Nanobody edits against a Bacteroidota phosphoribosylanthranilate isomerase

A binder at this site had to deal with two kinds of chemistry side by side: a cluster of acidic side chains, costly to bury without polar partners, and a patch of aliphatic and aromatic groups edged by small polar ones. The target was N-(5'-phosphoribosyl)anthranilate isomerase from Bacteroidota, an enzyme of tryptophan biosynthesis, and the binder was a 116-residue nanobody (VHH). All structures were models, and every effect on binding was predicted from those modelled interfaces rather than measured.

Target sequence: MKIKVCGMKYPENIAALSRLPIQMIGLIFYKKSTRYVKEVDIKIVELPKHIQLVAVFVDEVLKNILDTINQYGINIVQLHGVESPQLCKELKKQGITVIKAFSIEEEEDLMSCIFYENVCDYFLFDTKTFQYGGSGTKFDWQILSTYYGEIPFFLSGGIGNNDVETIKQLKNPQLYGIDLNSQFEIKPGLKDIDKLQSFISNFI

Starting nanobody: QVQLVESGGGLVQPGGRLRLSCAASGFTSNFKVVQWYRQSPGTERELVAAIYVGDGETDYGDSVKGRFTISRDNAKTTVYLEMNSLKPEDTATYYCSARTHDGRYWGRGTQVTVSS

Computed backbone of the complex, before any changes:
């Protein structure tokens, strides 16, 4: 099970996080997010070899995505809006690893991933609407038992300390990892490293 | 307040054609994707077609690829599903759906019956 921590904003917080047994760190490049990363906020921390950065966008155009990831040397893109399969395809042609996120409330939301199966490396199934800093609830994770696609996915959306046993009981062979964010924050963009360490120790 | 209304359904013979319309009112400039779904009694709902508003890209389910075409009018308020070479297995209630950042909207559906 892979662990991704999203919404990192502060270089010292990123450095502290990188000492935990995680695989991915998400940086949000969406100006309307309270976790938006400004240029000054991204002083590149020397990261362990096993940790990869993920650039997160919401309905951004190809040119701006490419400019941003080239500026920061990032090769993994997470598309968290309602981006088309064609955008995913163009990113993959550039050699970029593509994660496409879907907001799941009902089974039909899961069906939308059909058109993305050949143009993404990973999916991410989020339990919320696209309201950032929102008050959404978890969707019924049993909906994921009906996902039989070949693309591995991250489980996202309000994951916290009380979810450890429920996640361990999920029975989907394509469940690749979990995406952690708001439940582990002191404030938006600043992660509580001790809380994360405790969760990860109970999870692994 | 967003409302979606489907029209254009009906009874048609095999090999025939129909054009479904999905008319939207309210804040339609917020739509990011518009989709057609269909469902027959006793079956699971099936995603039939999608049009992505930002780049005009379209996609189709395997069962309708090459026979159906989704499009959007110049005023960007109506989405169409052109249905050609209709088969009895295309008989279903057809639903329009639109997605924004904040959620999804459904129409009430229009019936298509393909029968000799």
């Amino acid at each position: 099970m892979k662990i991704k921590v999203c919404g990192m904003k502060y270089p010292e917080n990123i450095a502290a996080l990188s000492r935990l047994p995680i695989q991915m760190i998400g940086l949000i490049f969406y100006k309307k997010s309270t976790r938006y990363v400004k240029e000054v906020d991204i002083k590149i921390v020397e990261l362990p070899k096993h940790i990869q950065l993920v650039a997160v966008f919401v309905d951004e155009v190809l040119k701006n995505i490419l400019d941003t990831i080239n500026q920061y040397g990032i090769n993994i893109v997470q598309l968290h809006g309602v981006e088309s399969p064609q955008l995913c395809k163009e990113l993959k042609k550039q050699g970029i690893t593509v994660i496409k996120a879907f907001s799941i409330e009902e089974e039909e939301d899961l069906m939308s991933c059909i058109f993305y199966e050949n143009v993404c490396d990973y999916f991410l199934f989020d339990t919320k609407t696209f309201q950032y800093g929102g008050s959404g609830t978890k969707f019924d994770w049993q909906i994921l038992s009906t996902y039989y696609g070949e693309i591995p996915f991250f489980l996202s959306g309000g994951i916290g300390n009380n979810d450890v046993e429920t996640i361990k009981q999920l029975k989907n062979p394509q469940l690749y990892g979990i995406d952690l964010n708001s439940q582990f924050e002191i404030k938006p963009g600043l992660k509580d490293i001790d809380k994360l360490q405790s969760f990860i120790s109970n999870f692994i | 307040q967003v409302q979606l209304v489907e029209s254009g359904g009906g009874l048609v013979q095999p090999g025939g054609r129909l054009r479904l319309s999905c008319a939207a009112s309210g804040f339609t400039s917020n739509f990011k994707v518009v989709q057609w779904y269909r469902q027959s009694p006793g079956t699971e709902r099936e995603l039939v077609a999608a049009i992505y508003v930002g780049d005009g890209e379209t996609d189709y389910g395997d069962s309708v690829k090459g026979r159906f075409t989704i499009s959007r009018d110049n005023a960007k308020t109506t989405v169409y599903l052109e249905m050609n070479s209709l088969k009895p297995e295309d008989t279903a209630t057809y639903y329009c759906s639109a997605r924004t950042h904040d959620g999804r909207y459904w129409g009430r559906g229009t019936q298509v019956t393909v029968s000799s």

Residues are numbered sequentially along each chain, not by an antibody scheme. On the target, the acidic cluster comprised loop residue E106 and helical E108 and D109. The nonpolar patch included V82 in a loop and P85, I114, F115 and Y116 in helices. In the starting model, the nanobody's CDR3 and nearby framework faced the acids, CDR1 lay against target V82, and CDR2 reached target S84, P85, Q86 and F115. Each edit was made on the template, meaning the best design so far, and was judged against it.

Trial 1. H101F, in CDR3, was predicted to be very harmful. The histidine had only grazed target V58 and D59, yet with phenylalanine the complex could not be modelled with confidence. Phenylalanine is somewhat larger and lacks the ring nitrogens that can hydrogen bond, so it may have been a poor neighbour for the target's D59 carboxylate. With no reliable pose, that remained an inference, and the starting design stayed the template.

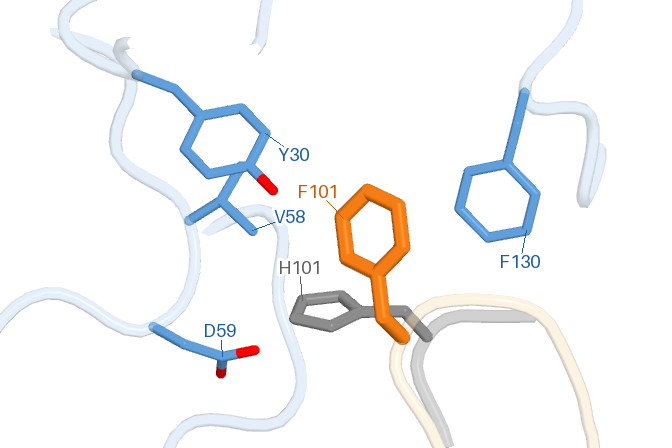
H101F near target Y30, V58, D59 and F130, with the old side chain in gray, the new one in orange and target residues in blue. The close-ups each come from a single predicted structure, whose polar contacts are dashed; only those that persist from model to model count as bonds in the text.

Trial 2. Y52F, in CDR2, was also predicted to be very harmful. The tyrosine had rested against target S84 and P85, whereas the variant had no dependable placement on the target. The edit kept the ring and removed only the hydroxyl, which suggested that the polar tip mattered at this partly polar spot. The starting model showed no hydrogen bond from it, however, so the contacts did not account for the size of the loss.

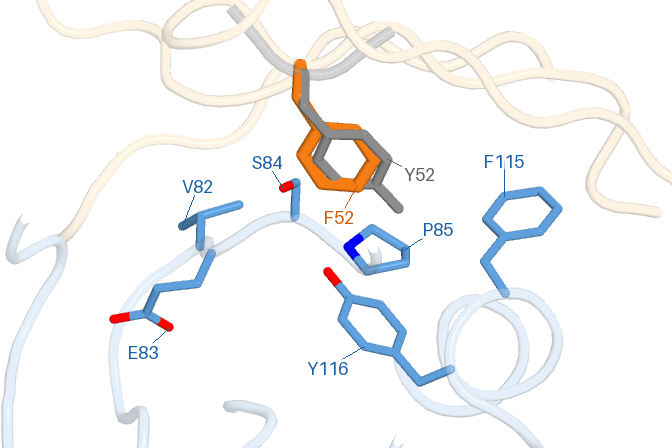
Y52F beside target V82, E83, S84, P85, F115 and Y116.

Trial 3. R99L, in CDR3, was predicted to be helpful. The arginine had formed a salt bridge with target D109, and the leucine made no consistent contact with the target, so the gain did not come from any evident new interaction at this position. Nanobody R104 also paired with D109, and another long cation there may have offered too little to repay the cost of confining it and stripping away its water. R99L was carried forward in the new template.

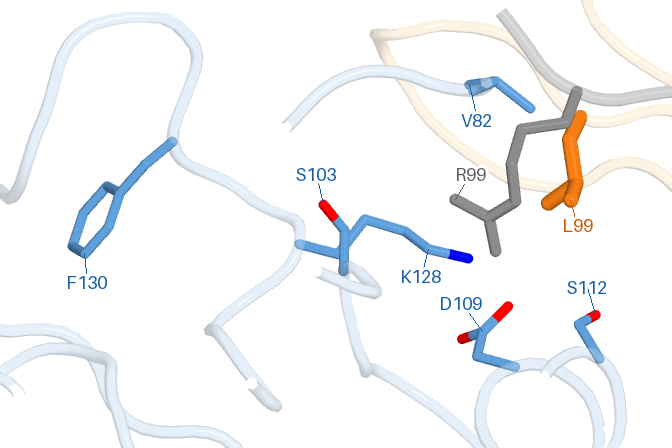
R99L with target V82, S103, D109, S112, K128 and F130.

Trial 4. For V33Y, in CDR1, the prediction was strongly harmful. Valine had sat against target V82, and tyrosine kept that contact while extending to P85 and Y116. Other contacts disappeared, though: nanobody L47 left target I114, nanobody Y52 left target P85, and nanobody D55 lost its hydrogen bond to target S84. The large ring probably competed for the surface used by CDR2 and shifted the neighbouring residues. The edited residue touched more of the target while the interface as a whole deteriorated, and V33 was retained.

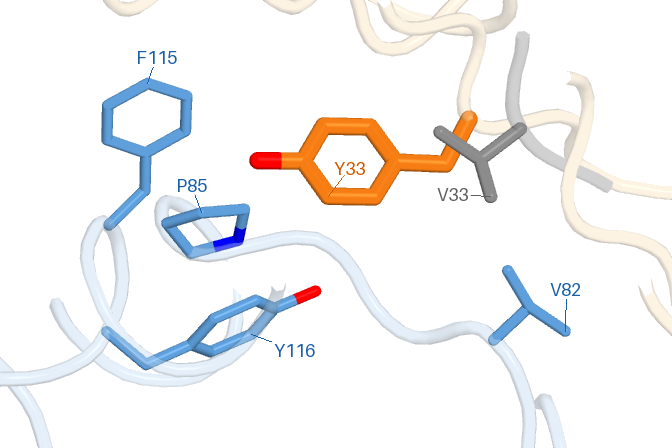
V33Y next to target V82, P85, F115 and Y116.

Trial 5. L99Q was predicted to be harmless, performing about as well as the template. Where leucine had lacked a regular partner, glutamine lay against target V82, but this brought no clear benefit. Since a polar amide could stand in for leucine, the gain in trial 3 was probably not due to hydrophobicity as such. The template kept L99.

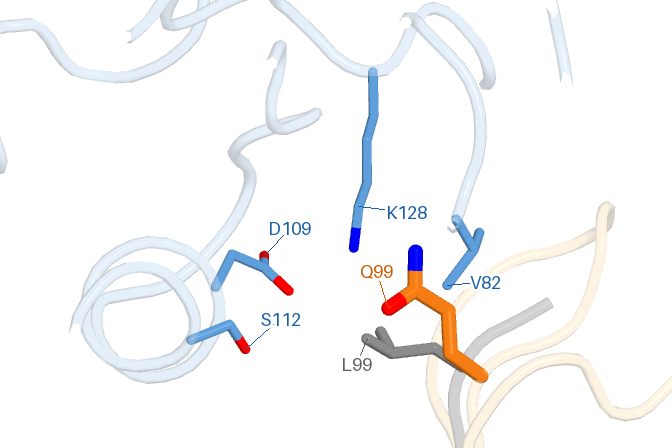
L99Q with target V82, D109, S112 and K128.

Trial 6. L99N, by contrast, was predicted to be very harmful. Neither leucine nor asparagine engaged the target consistently, so the contacts offered no explanation. Asparagine is one methylene shorter than glutamine and holds its amide close to the backbone, where it might have altered the shape of CDR3. Whatever the cause, removing the charge at position 99 was not enough in itself, and leucine stayed.

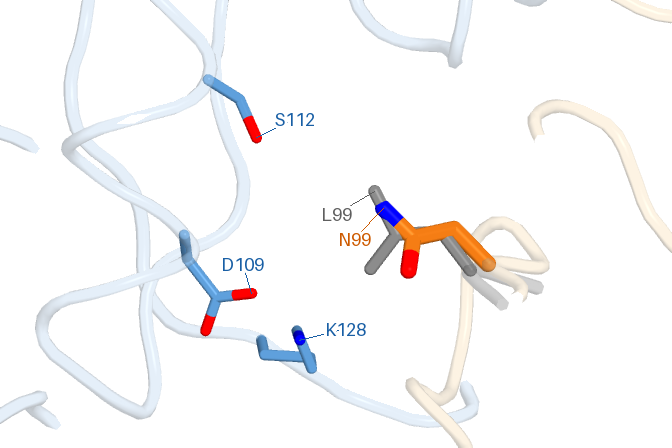
L99N near target D109, S112 and K128.

Trial 7. The charge reversal D102K, in CDR3, was predicted to be harmful. Neither the aspartate nor the lysine had a lasting contact with the target, leaving the loss unexplained by the interface. A positive charge might seem to suit an acidic site, but this one found no partner. The aspartate, which was kept, may instead have supported the conformation of its own loop.

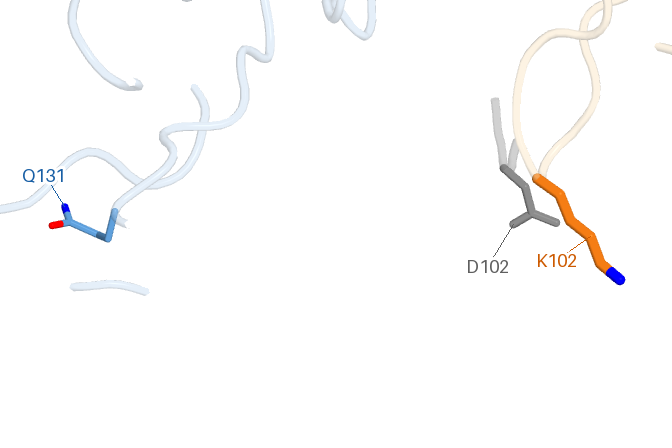
D102K near target Q131.

Trial 8. Y52M was predicted to be severely harmful. In place of tyrosine's packing against target S84 and P85, methionine gave no trustworthy bound pose. Methionine is hydrophobic but flexible, with neither a flat ring to lay against proline nor a hydroxyl. Together with Y52F, this suggested that nonpolar bulk alone could not do the tyrosine's job.

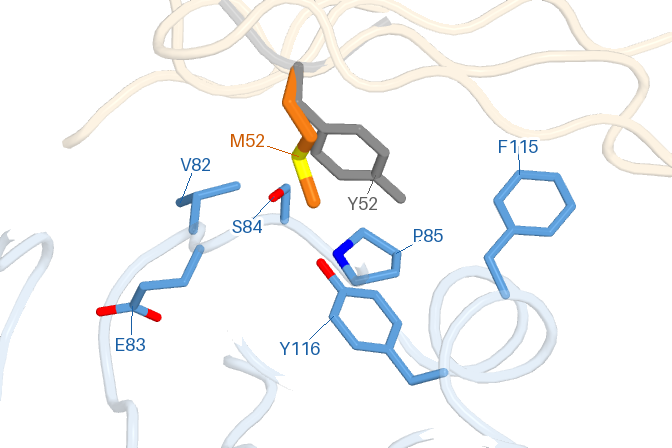
Y52M, laid onto the template's pose, with target V82, E83, S84, P85, F115 and Y116.

Trial 9. A strongly harmful effect was predicted for R104Q, in CDR3. The arginine had formed salt bridges with target E106 and D109 and had lain along E108, while the glutamine variant could not be placed reliably. Glutamine can donate hydrogen bonds, but it is shorter and uncharged. The result was consistent with the acidic cluster needing a long cation at this position, so R104 remained.

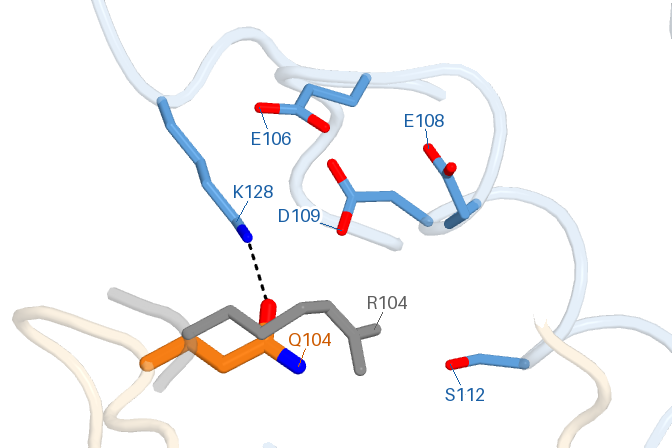
R104Q facing target E106, E108, D109, S112 and K128.

Trial 10. R104H was predicted to be harmful, though less so than R104Q. Arginine's salt bridges and packing gave way to glancing contacts with target E106, D109 and K128. Elsewhere, nanobody H101 gained packing and a hydrogen bond with target D59, while nanobody L47 lost touch with target I114. Histidine is short and mostly neutral at physiological pH, which probably made it a weak partner for the acids. The new contacts at H101 did not make up the difference, and the edit was dropped.

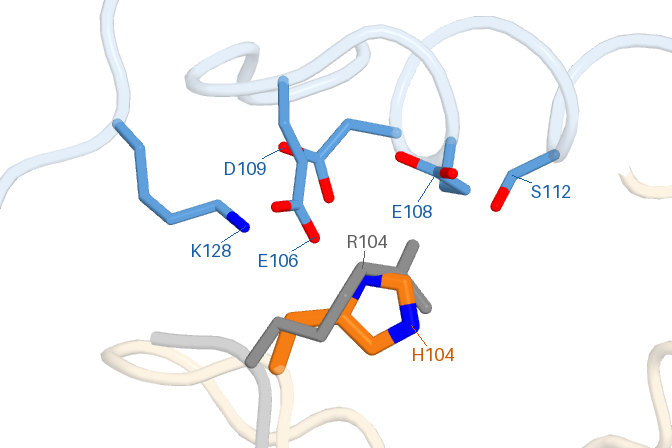
R104H facing target E106, E108, D109, S112 and K128.

Trial 11. Y52K was predicted to be very harmful. The tyrosine's seat on target S84 and P85 was replaced by no well-defined binding mode. Although target E83 lay nearby, nothing indicated that lysine could make use of it. A flexible chain with a charged end was probably a poor substitute for a rigid, neutral ring against proline.

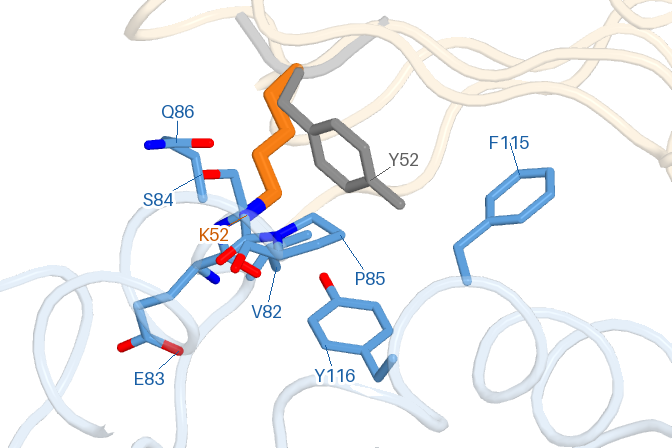
Y52K, laid onto the template's pose, with target V82, E83, S84, P85, Q86, F115 and Y116.

Trial 12. Y52R likewise was predicted to be very harmful. Arginine has a flat, hydrogen-bonding end group, but it too produced no credible pose where tyrosine had packed on target S84 and P85. With phenylalanine, methionine, lysine and arginine all faring badly, the simplest inference was that the position needed the ring and its hydroxyl together. The template kept Y52.

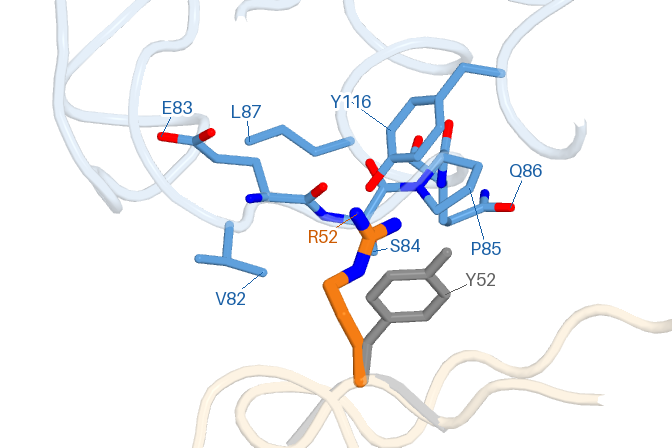
Y52R, laid onto the template's pose, with target V82, E83, S84, P85, Q86, L87 and Y116.

Trial 13. E57H, in CDR2, was predicted to be helpful. Glutamate had touched only target Q86, whereas histidine packed against both P85 and Q86. Nanobody H101 also gained a hydrogen bond to target D59. The imidazole plausibly suited this spot by offering a flat face to the proline while staying polar enough to sit beside glutamine. Removing a negative charge near an acidic target surface may have contributed as well. E57H joined R99L in the template.

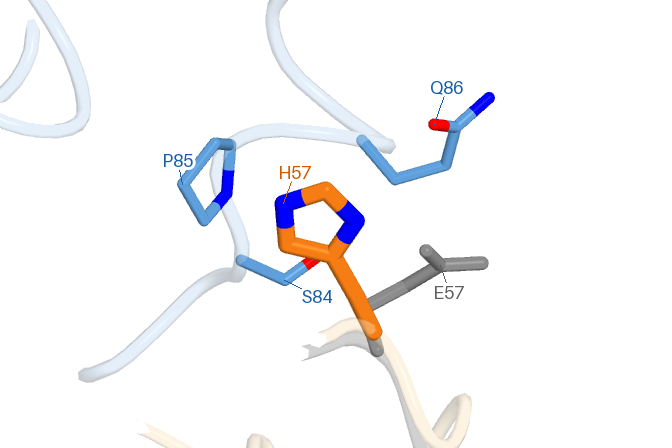
E57H against target S84, P85 and Q86.

Trial 14. D55N, in CDR2, was predicted to be very harmful despite the small change in shape. Both aspartate and asparagine hydrogen bonded to target S84, but the surrounding contacts shifted. Nanobody Y52 exchanged its packing on target Y116 for a hydrogen bond to it, nanobody L99 came against target V82, and nanobody R104 stopped packing on target E108. A carboxylate is generally a stronger acceptor than an amide and may have held CDR2 more firmly in place, although these shifts did not clearly explain so large a loss. D55 was retained.

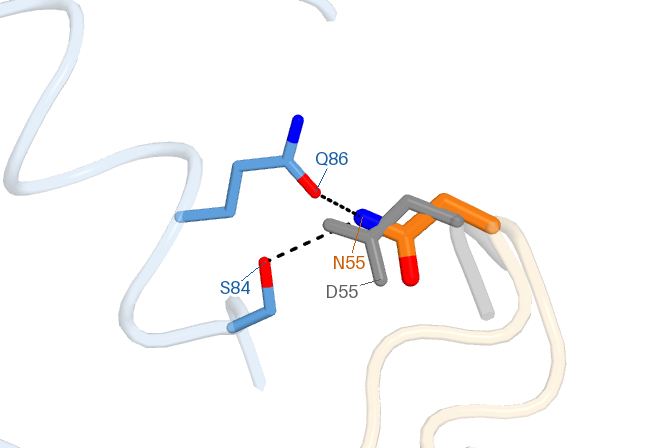
D55N beside target S84 and Q86.

Trial 15. The prediction for R104N was harmful. Asparagine hydrogen bonded to target D109 and K128, and nanobody H101 gained packing on target Y132, but arginine's salt bridges to E106 and D109 and its packing on E108 were gone. Neutral hydrogen bonds apparently could not replace charge pairing in this cluster, in keeping with the other edits at position 104. The template was unchanged.

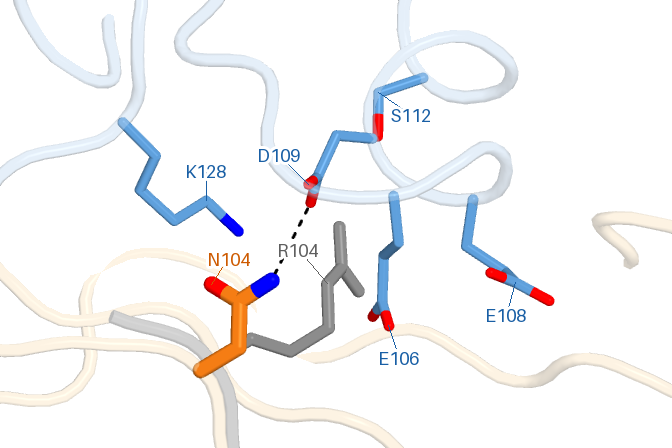
R104N facing target E106, E108, D109, S112 and K128.

The best design overall was the template from trial 13, carrying E57H+R99L. It was predicted to be a large improvement on the starting nanobody, and its interface was modelled with confidence.

Final nanobody: QVQLVESGGGLVQPGGRLRLSCAASGFTSNFKVVQWYRQSPGTERELVAAIYVGDGHTDYGDSVKGRFTISRDNAKTTVYLEMNSLKPEDTATYYCSALTHDGRYWGRGTQVTVSS

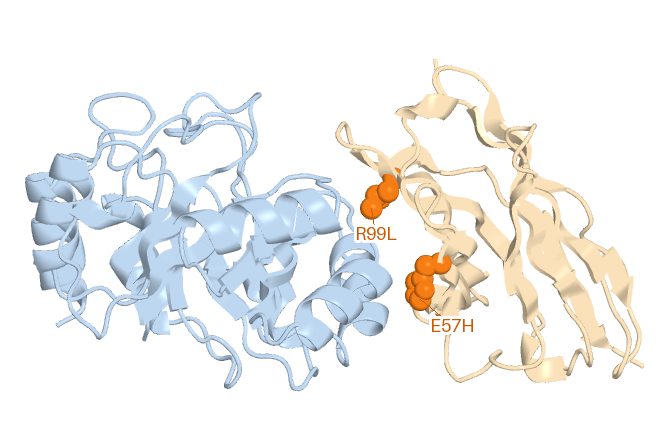
The whole final complex, with the target in pale blue, the nanobody in pale orange and the side chains changed by E57H+R99L as orange spheres.

At the target's acidic cluster, the predictions favored arginine at nanobody position 104, long and charged enough to pair with both E106 and D109. Framework residues completed this side, with R45 forming a salt bridge to target E108, Y37 hydrogen bonding to its backbone, W106 packing against it, and Q35 hydrogen bonding to target S112. These positions were never edited, so only the modelled contacts spoke for them. More positive charge was not automatically favored: leucine or glutamine suited position 99 better than arginine, and aspartate suited position 102 better than lysine.

Around target V82 to Q86, the predictions favored a compact valine at nanobody position 33, tyrosine at 52 against S84, P85 and Y116, aspartate at 55 as the partner of S84, and histidine at 57 over P85 and Q86. The unedited nanobody residues L47, A50 and D59 covered target F115, and histidine at nanobody position 101 supplied a polar ring for the target's own D59. The changes to avoid were a bulky ring at 33, phenylalanine or a flexible chain at 52, asparagine at 55 or 99, phenylalanine at 101, and shorter, neutral residues at 104.